User: How does a small protein grip a surface that mixes greasy side chains, a strand's exposed backbone and charged groups? The target is AlpA, a predicted DNA-binding transcriptional regulator from Parafrankia, and the design is an 87-residue minibinder.

Target sequence: MKDDPAENSPGDSPEQAPVQLSSVGYVMHALGVSRTRAYYITDRHVGEKAFPLPFGVLYQGAGDTDRKHARVWLRSDVDAWLDRHHAGWRDTVDT

Starting binder: MSEERMVDQGVNALEEAEKEPRPTMIALILIIMDQLKRNFPEKEGIRILKRILKKAGATEKQIKKYLENYEFAEKNGYYVKFLKKLQ

This is the structural model for those sequences.
Amino acid sequence: MKDDPAENSPGDSPEQAPVQLSSVGYVMHALGVSRTRAYYITDRHVGEKAFPLPFGVLYQGAGDTDRKHARVWLRSDVDAWLDRHHAGWRDTVDT
Amino acid sequence: MSEERMVDQGVNALEEAEKEPRPTMIALILIIMDQLKRNFPEKEGIRILKRILKKAGATEKQIKKYLENYEFAEKNGYYVKFLKKLQ
Repeated sequence: MKDDPAENSPGDSPEQAPVQLSSVGYVMHALGVSRTRAYYITDRHVGEKAFPLPFGVLYQGAGDTDRKHARVWLRSDVDAWLDRHHAGWRDTVDT
Repeated sequence: MSEERMVDQGVNALEEAEKEPRPTMIALILIIMDQLKRNFPEKEGIRILKRILKKAGATEKQIKKYLENYEFAEKNGYYVKFLKKLQ
């Protein structure tokens, strides 16, 4: 049940739940597509079907060139994108 | 909020990640540990991470491997750059 008393003290942030996250693997599972296809989908940066910006990106290094290794998205951003462009996706996932 | 809620959310994230390549697993572990460290000392956070991994179905051998991945990431300068704020 949703019991959300929002008024906790000001300078002390209320306890925050961990954010639900997703990855390319989540997209693979949600759409039933290959890893290659999921990378193609998640690499769209422009147009009607541009995929959401990541929540976070894994890097290695702090020197001249950091290498990107993985992207992670907020679950809510990916779900919203799926709802908009792949209506009915939840029925196939059966969560 | 509680350790139990963090365990449930971590298990959910890791169950979906079991088919992920190693860098994605490292990213998820670092994010989970970042959240755990906000609520617990690091030693307690590591204990809770082990609990998450076990509840997600990892064997003792797999748990050792995932903890080695965490140590590897710490030693080799892996980090997560957050592009959005946590709320």

Reply: It has to cover nonpolar surface while giving partners to the polar groups it hides from water. All structures and binding effects here are computed, not measured in a laboratory. The starting binder pairs its strand with target V57 and Y59, rests helix 2 against target L21, L58 and V72, and reaches target R75 from helix 1. Each round is compared with the parent sequence, the best design so far.

User: What do M1S, E16V and K81E do in round 1?

Reply: Terminal M1 grazes target Q16, E16 in helix 1 meets target Y26 and forms a salt bridge with R75, and strand residue K81 contacts target V57 and Y59. The variant ranks about the same, so the parent sequence stays. V16 has no steady partner, while E81 keeps both contacts, plausibly because backbone pairing needs no particular charge.

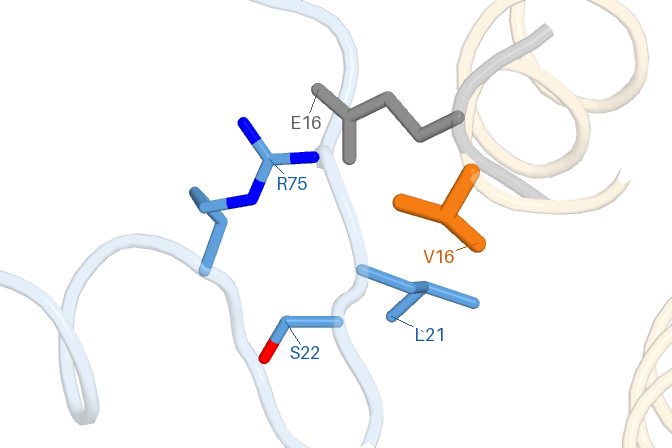
E16V near target L21, S22 and R75, with the old binder overlaid on the new pose, the old side chain gray, the new one orange and target residues blue. Only one of the repeated predictions is pictured each time, with dashes for its possible hydrogen bonds; only those that persist from model to model count as bonds in the text.

User: What about Q9R, Y78L and K81Q in round 2?

Reply: Q9 in helix 1 touches target P18. On the strand, Y78 lies against target L58, Q60 and H69, hydrogen-bonding to Q60, and K81 pairs with target V57. This combination ranks lower. R9 only brushes the target, Q81 preserves the pairing, and L78 loses target H69 and the hydrogen bond. Removing the aromatic ring may contribute.

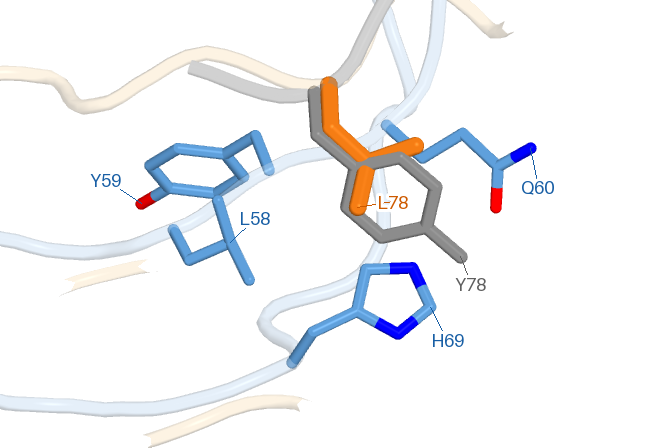
Y78L beside target L58, Q60 and H69.

User: And E16D with G77R in round 3?

Reply: E16 bridges to target R75, and loop residue G77 shares a backbone hydrogen bond with target G61. The calculation strongly disfavors the pair and finds no reliable binding arrangement. Glycine may allow a turn that arginine resists, though the shorter acid could also matter.

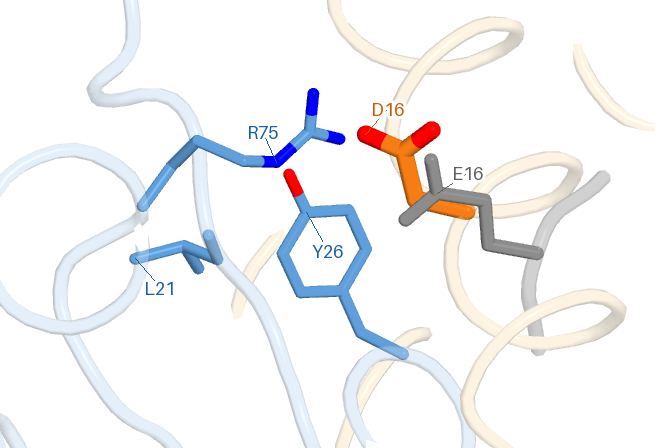
E16D overlaid on the earlier pose, near target L21, Y26 and R75.

User: Round 4 combines E16A, E20K and A27L. What happens?

Reply: E16 meets target Y26 and R75, loop residue E20 hydrogen-bonds to target S23 and G25, and A27 in helix 2 touches target L58. The ranking is essentially unchanged, and nothing carries forward. A16 settles against target L21 and S22, and L27 extends to target G56, A70, R71 and V72. However, K20 has no steady partner and binder I31 loses its packing, so gains may offset losses.

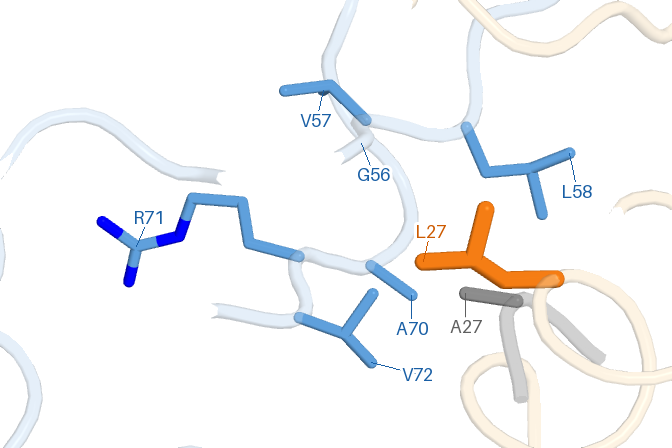
A27L among target G56, L58, A70 and V72.

User: How do R47K and L67E fare in round 5?

Reply: R47 in helix 3 and L67 in helix 4 have no lasting target contact. The variant ranks far higher and becomes the parent sequence. Neither new residue engages the target, but binder N12 and E16 gain hydrogen bonds to the backbone of target L21 and S23, respectively. The effect may be indirect, as local contacts do not explain it.

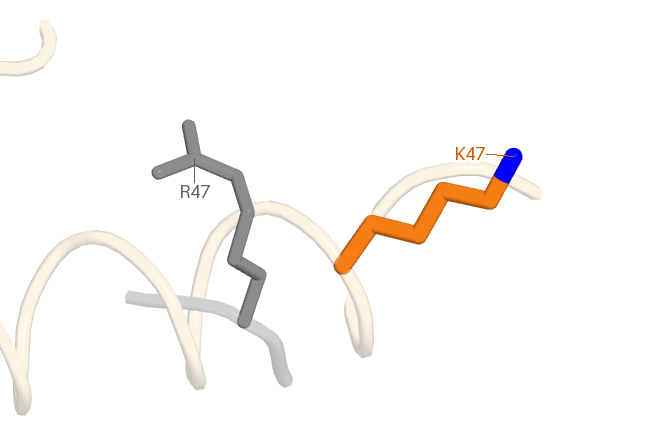
R47K, with no target residue close enough to draw.

User: What follows from E16Q and L49A in round 6?

Reply: E16 now contacts target S22, S23 and R75, while L49 in helix 3 has no steady target partner. A weaker binder is expected. Q16 retains a hydrogen bond to target S23 but loses the salt bridge. Since earlier variants tolerate losing this charge, L49A may share responsibility.

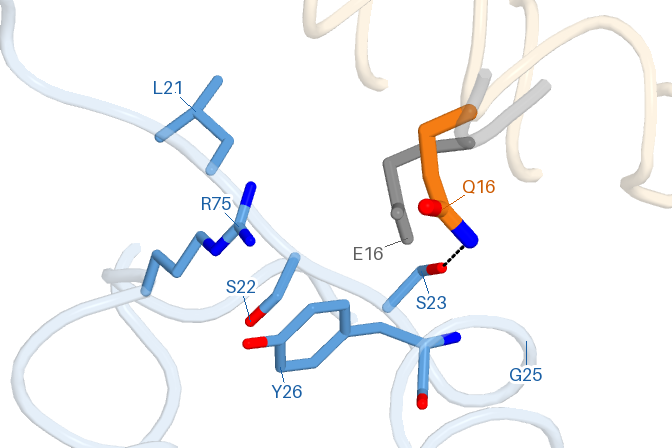
E16Q near target S22, S23 and R75.

User: And N12Q alone in round 7?

Reply: N12 in helix 1 touches target Q20 and hydrogen-bonds to the backbone of target L21. The substitution ranks lower. Q12 keeps the packing but loses that bond, and binder E16 loses its bond to the target S23 backbone. The longer amide seems to fit poorly in this setting.

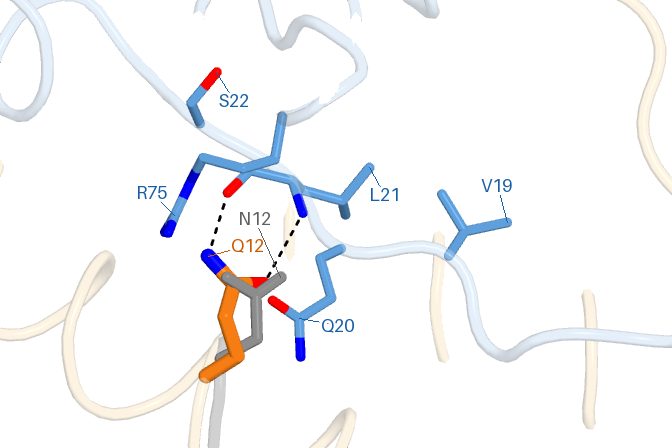
N12Q beside target Q20 and L21.

User: What does A27L do by itself in round 8?

Reply: In this parent sequence, A27 only skims target L58 and V72. The variant ranks far lower, with no dependable placement on the target. Given round 4, room for leucine probably depends on the surrounding sequence.

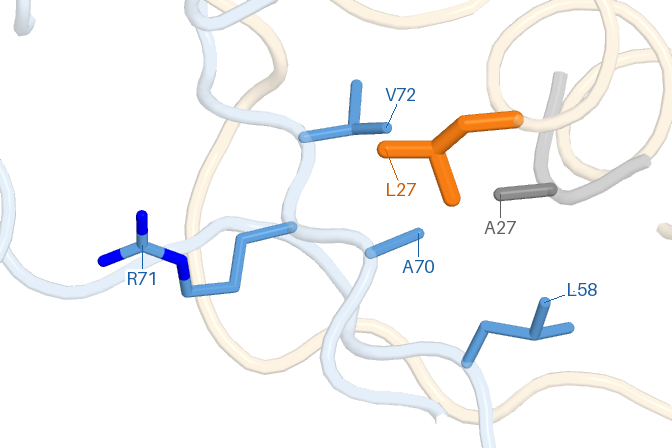
A27L overlaid on the earlier pose, near target L58, A70, R71 and V72.

User: Round 9 brings L28E and L83F. How do they rank?

Reply: L28 in helix 2 covers target L21 and V72. Loop residue L83 nestles against target L53, P54 and V57 and pairs with the backbone of F55. The variant is heavily disfavored, and no convincing complex emerges. Burying a charge on nonpolar surface is a likely cost, though the bulkier phenylalanine may also interfere.

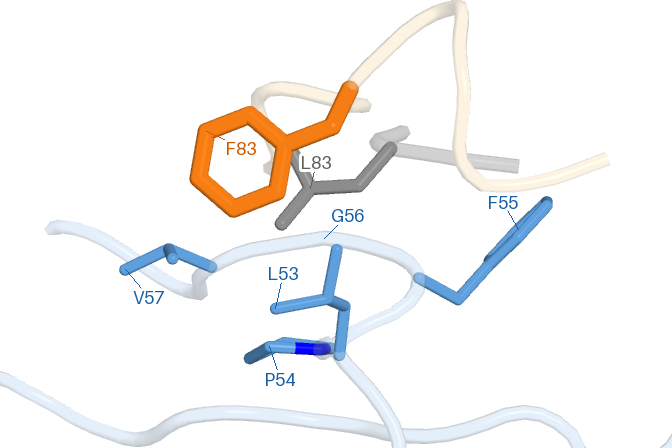
L83F beside target L53, P54, F55 and V57.

User: What about Y78N and K85R in round 10?

Reply: Y78 rests on target L58 and Q60, while loop residue K85 has no stable contact. The result is expected to be a much weaker binder, and its placement is uncertain. As in round 2, losing the broad ring is a plausible cause, but neither round isolates it.

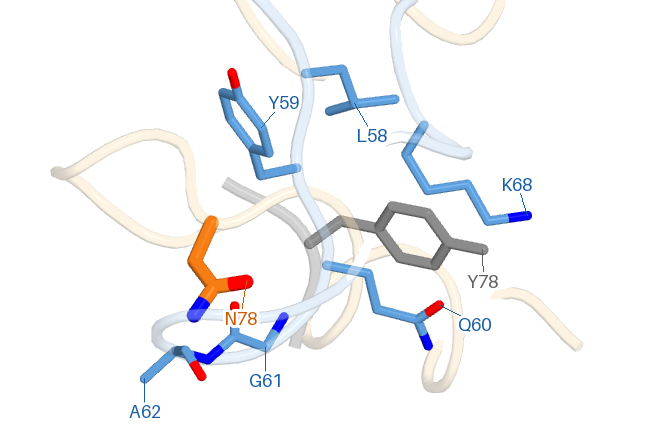
Y78N overlaid on the earlier pose, near target L58, Y59 and Q60.

User: And P21S with I26V in round 11?

Reply: Loop residue P21 lightly touches target R35 and Y39, and I26 in helix 2 leans on target L58. The pair ranks far lower. V26 still reaches that leucine, while S21 makes no steady contact. Such small changes hardly explain the drop, although proline may help shape the loop.

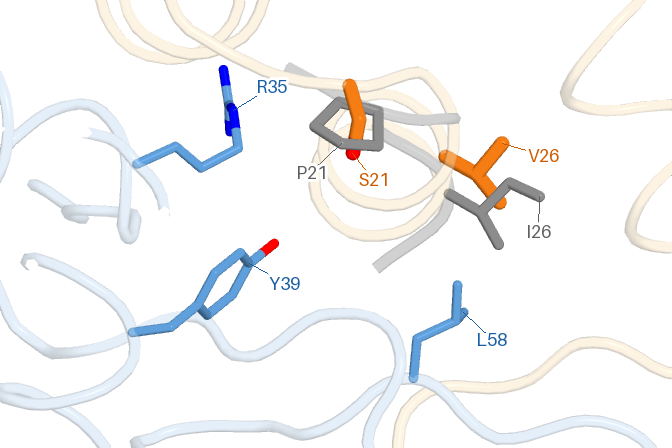
I26V and P21S with target R35, Y39 and L58.

User: What does Q9L do in round 12?

Reply: Q9 makes only glancing contact with target P18, V19 and Q20. The calculation favors the substitution, which joins the parent sequence. L9 sits against target V19 and L21, suggesting that a nonpolar side chain suits this patch, even though binder E16 loses some contacts.

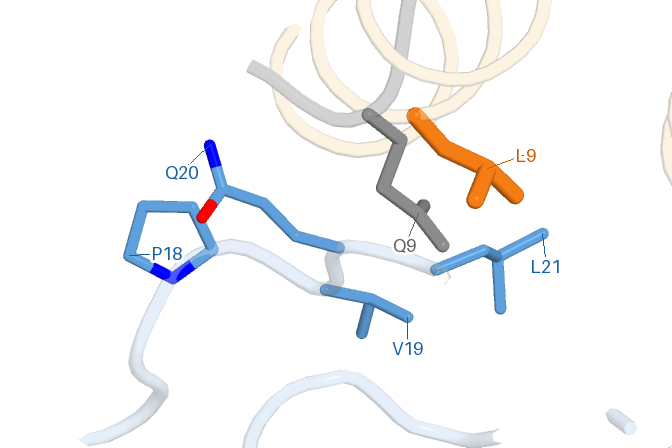
Q9L beside target V19 and L21.

User: How about Q35L and V80A in round 13?

Reply: Binder Q35 in helix 2 has no persistent contact, and strand residue V80 lies over target G56. This variant ranks much lower and has no trustworthy pose. Alanine may leave a gap over the glycine, but Q35L could also contribute.

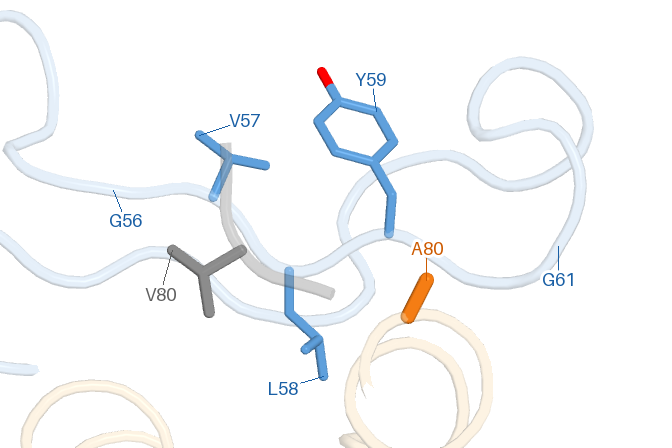
V80A overlaid on the earlier pose, near target G56, V57 and L58.

User: Round 14 has S2F, E16A and V80I. What is predicted?

Reply: S2 near the terminus lacks a steady partner, E16 bonds with target S23 and R75, and V80 covers target G56. The set is strongly disfavored, leaving the complex unresolved. Isoleucine may crowd the strand, although the three effects cannot be separated.

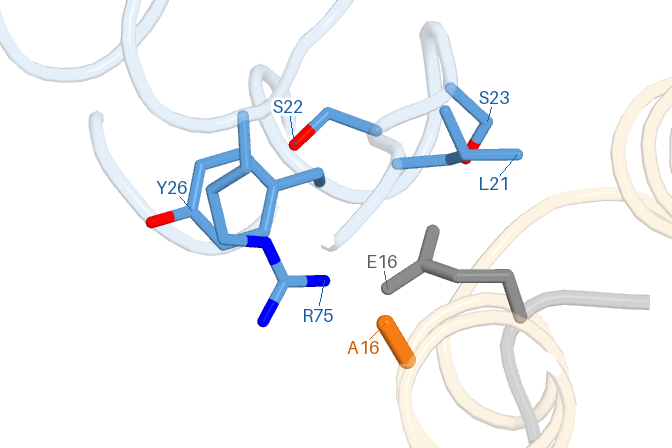
E16A overlaid on the earlier pose, near target S23, Y26 and R75.

User: And K19A, E20I and L30V in round 15?

Reply: K19 in helix 1 grazes target R35, and L30 in helix 2 grazes target L58. E20 hydrogen-bonds to target S23 and G25 and forms a salt bridge with R35. Much weaker binding is expected. A19 and V30 have no steady contacts, and I20 merely brushes target S23. Losing the polar network probably matters here, though round 4 tolerates E20K in another setting.

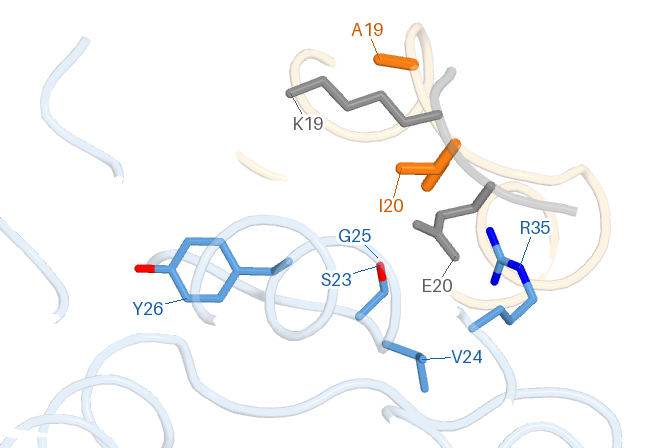
E20I and K19A near target S23, G25 and R35.

User: What happens with N12Q, A27L and L28Y in round 16?

Reply: N12 contacts target Q20 and L21, A27 touches target L58, and L28 covers target L21 and V72. The trio ranks higher and is carried forward. Q12 keeps the backbone hydrogen bond this time, and L27 spreads across target G56 to L58 and A70 to V72. Y28 preserves the packing and adds hydrogen bonds to target S23, which binder E16 releases. Since N12Q and A27L each rank lower alone, tyrosine may help accommodate them, but L9 is also new since those rounds.

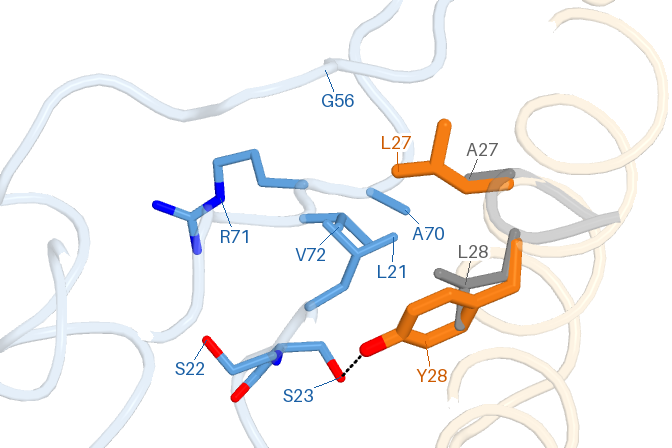
A27L and L28Y among target L21, S23, G56 and V72.

User: Which design is best overall?

Reply: The round 16 design, carrying Q9L, N12Q, A27L, L28Y, R47K and L67E, ranks far above the start and has a confidently predicted interface.

Final binder: MSEERMVDLGVQALEEAEKEPRPTMILYILIIMDQLKRNFPEKEGIKILKRILKKAGATEKQIKKYEENYEFAEKNGYYVKFLKKLQ

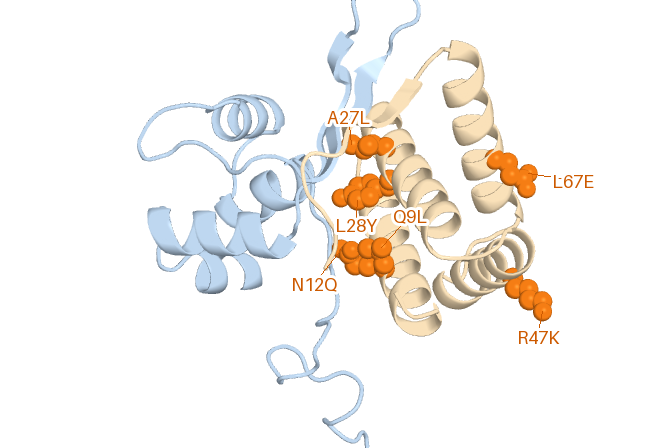
The final complex, with the target pale blue, the binder pale orange and side chains that differ from the start as orange spheres.

User: What does this target want from a binder?

Reply: The predictions favor backbone pairing with target F55, V57, Y59 and G61, supported by a binder glycine at 77, an aromatic ring at 78 and aliphatic side chains at 80 and 83. They also favor nonpolar cover for target V19, L21, L58 and V72, supplied by binder L9, I26, L27, Y28 and I31. Around that core, the preferred design hydrogen-bonds through Q12 and Y28, and its acids at 16 and 20 face target R75 and R35.

Variants that put a charge at binder position 28, shrink Y78, resize V80 or replace P21 or G77 are disfavored, though always alongside other substitutions. Larger residues at 12 and 27 are favored only in combination, and positions outside the interface can shift the predicted ranking greatly.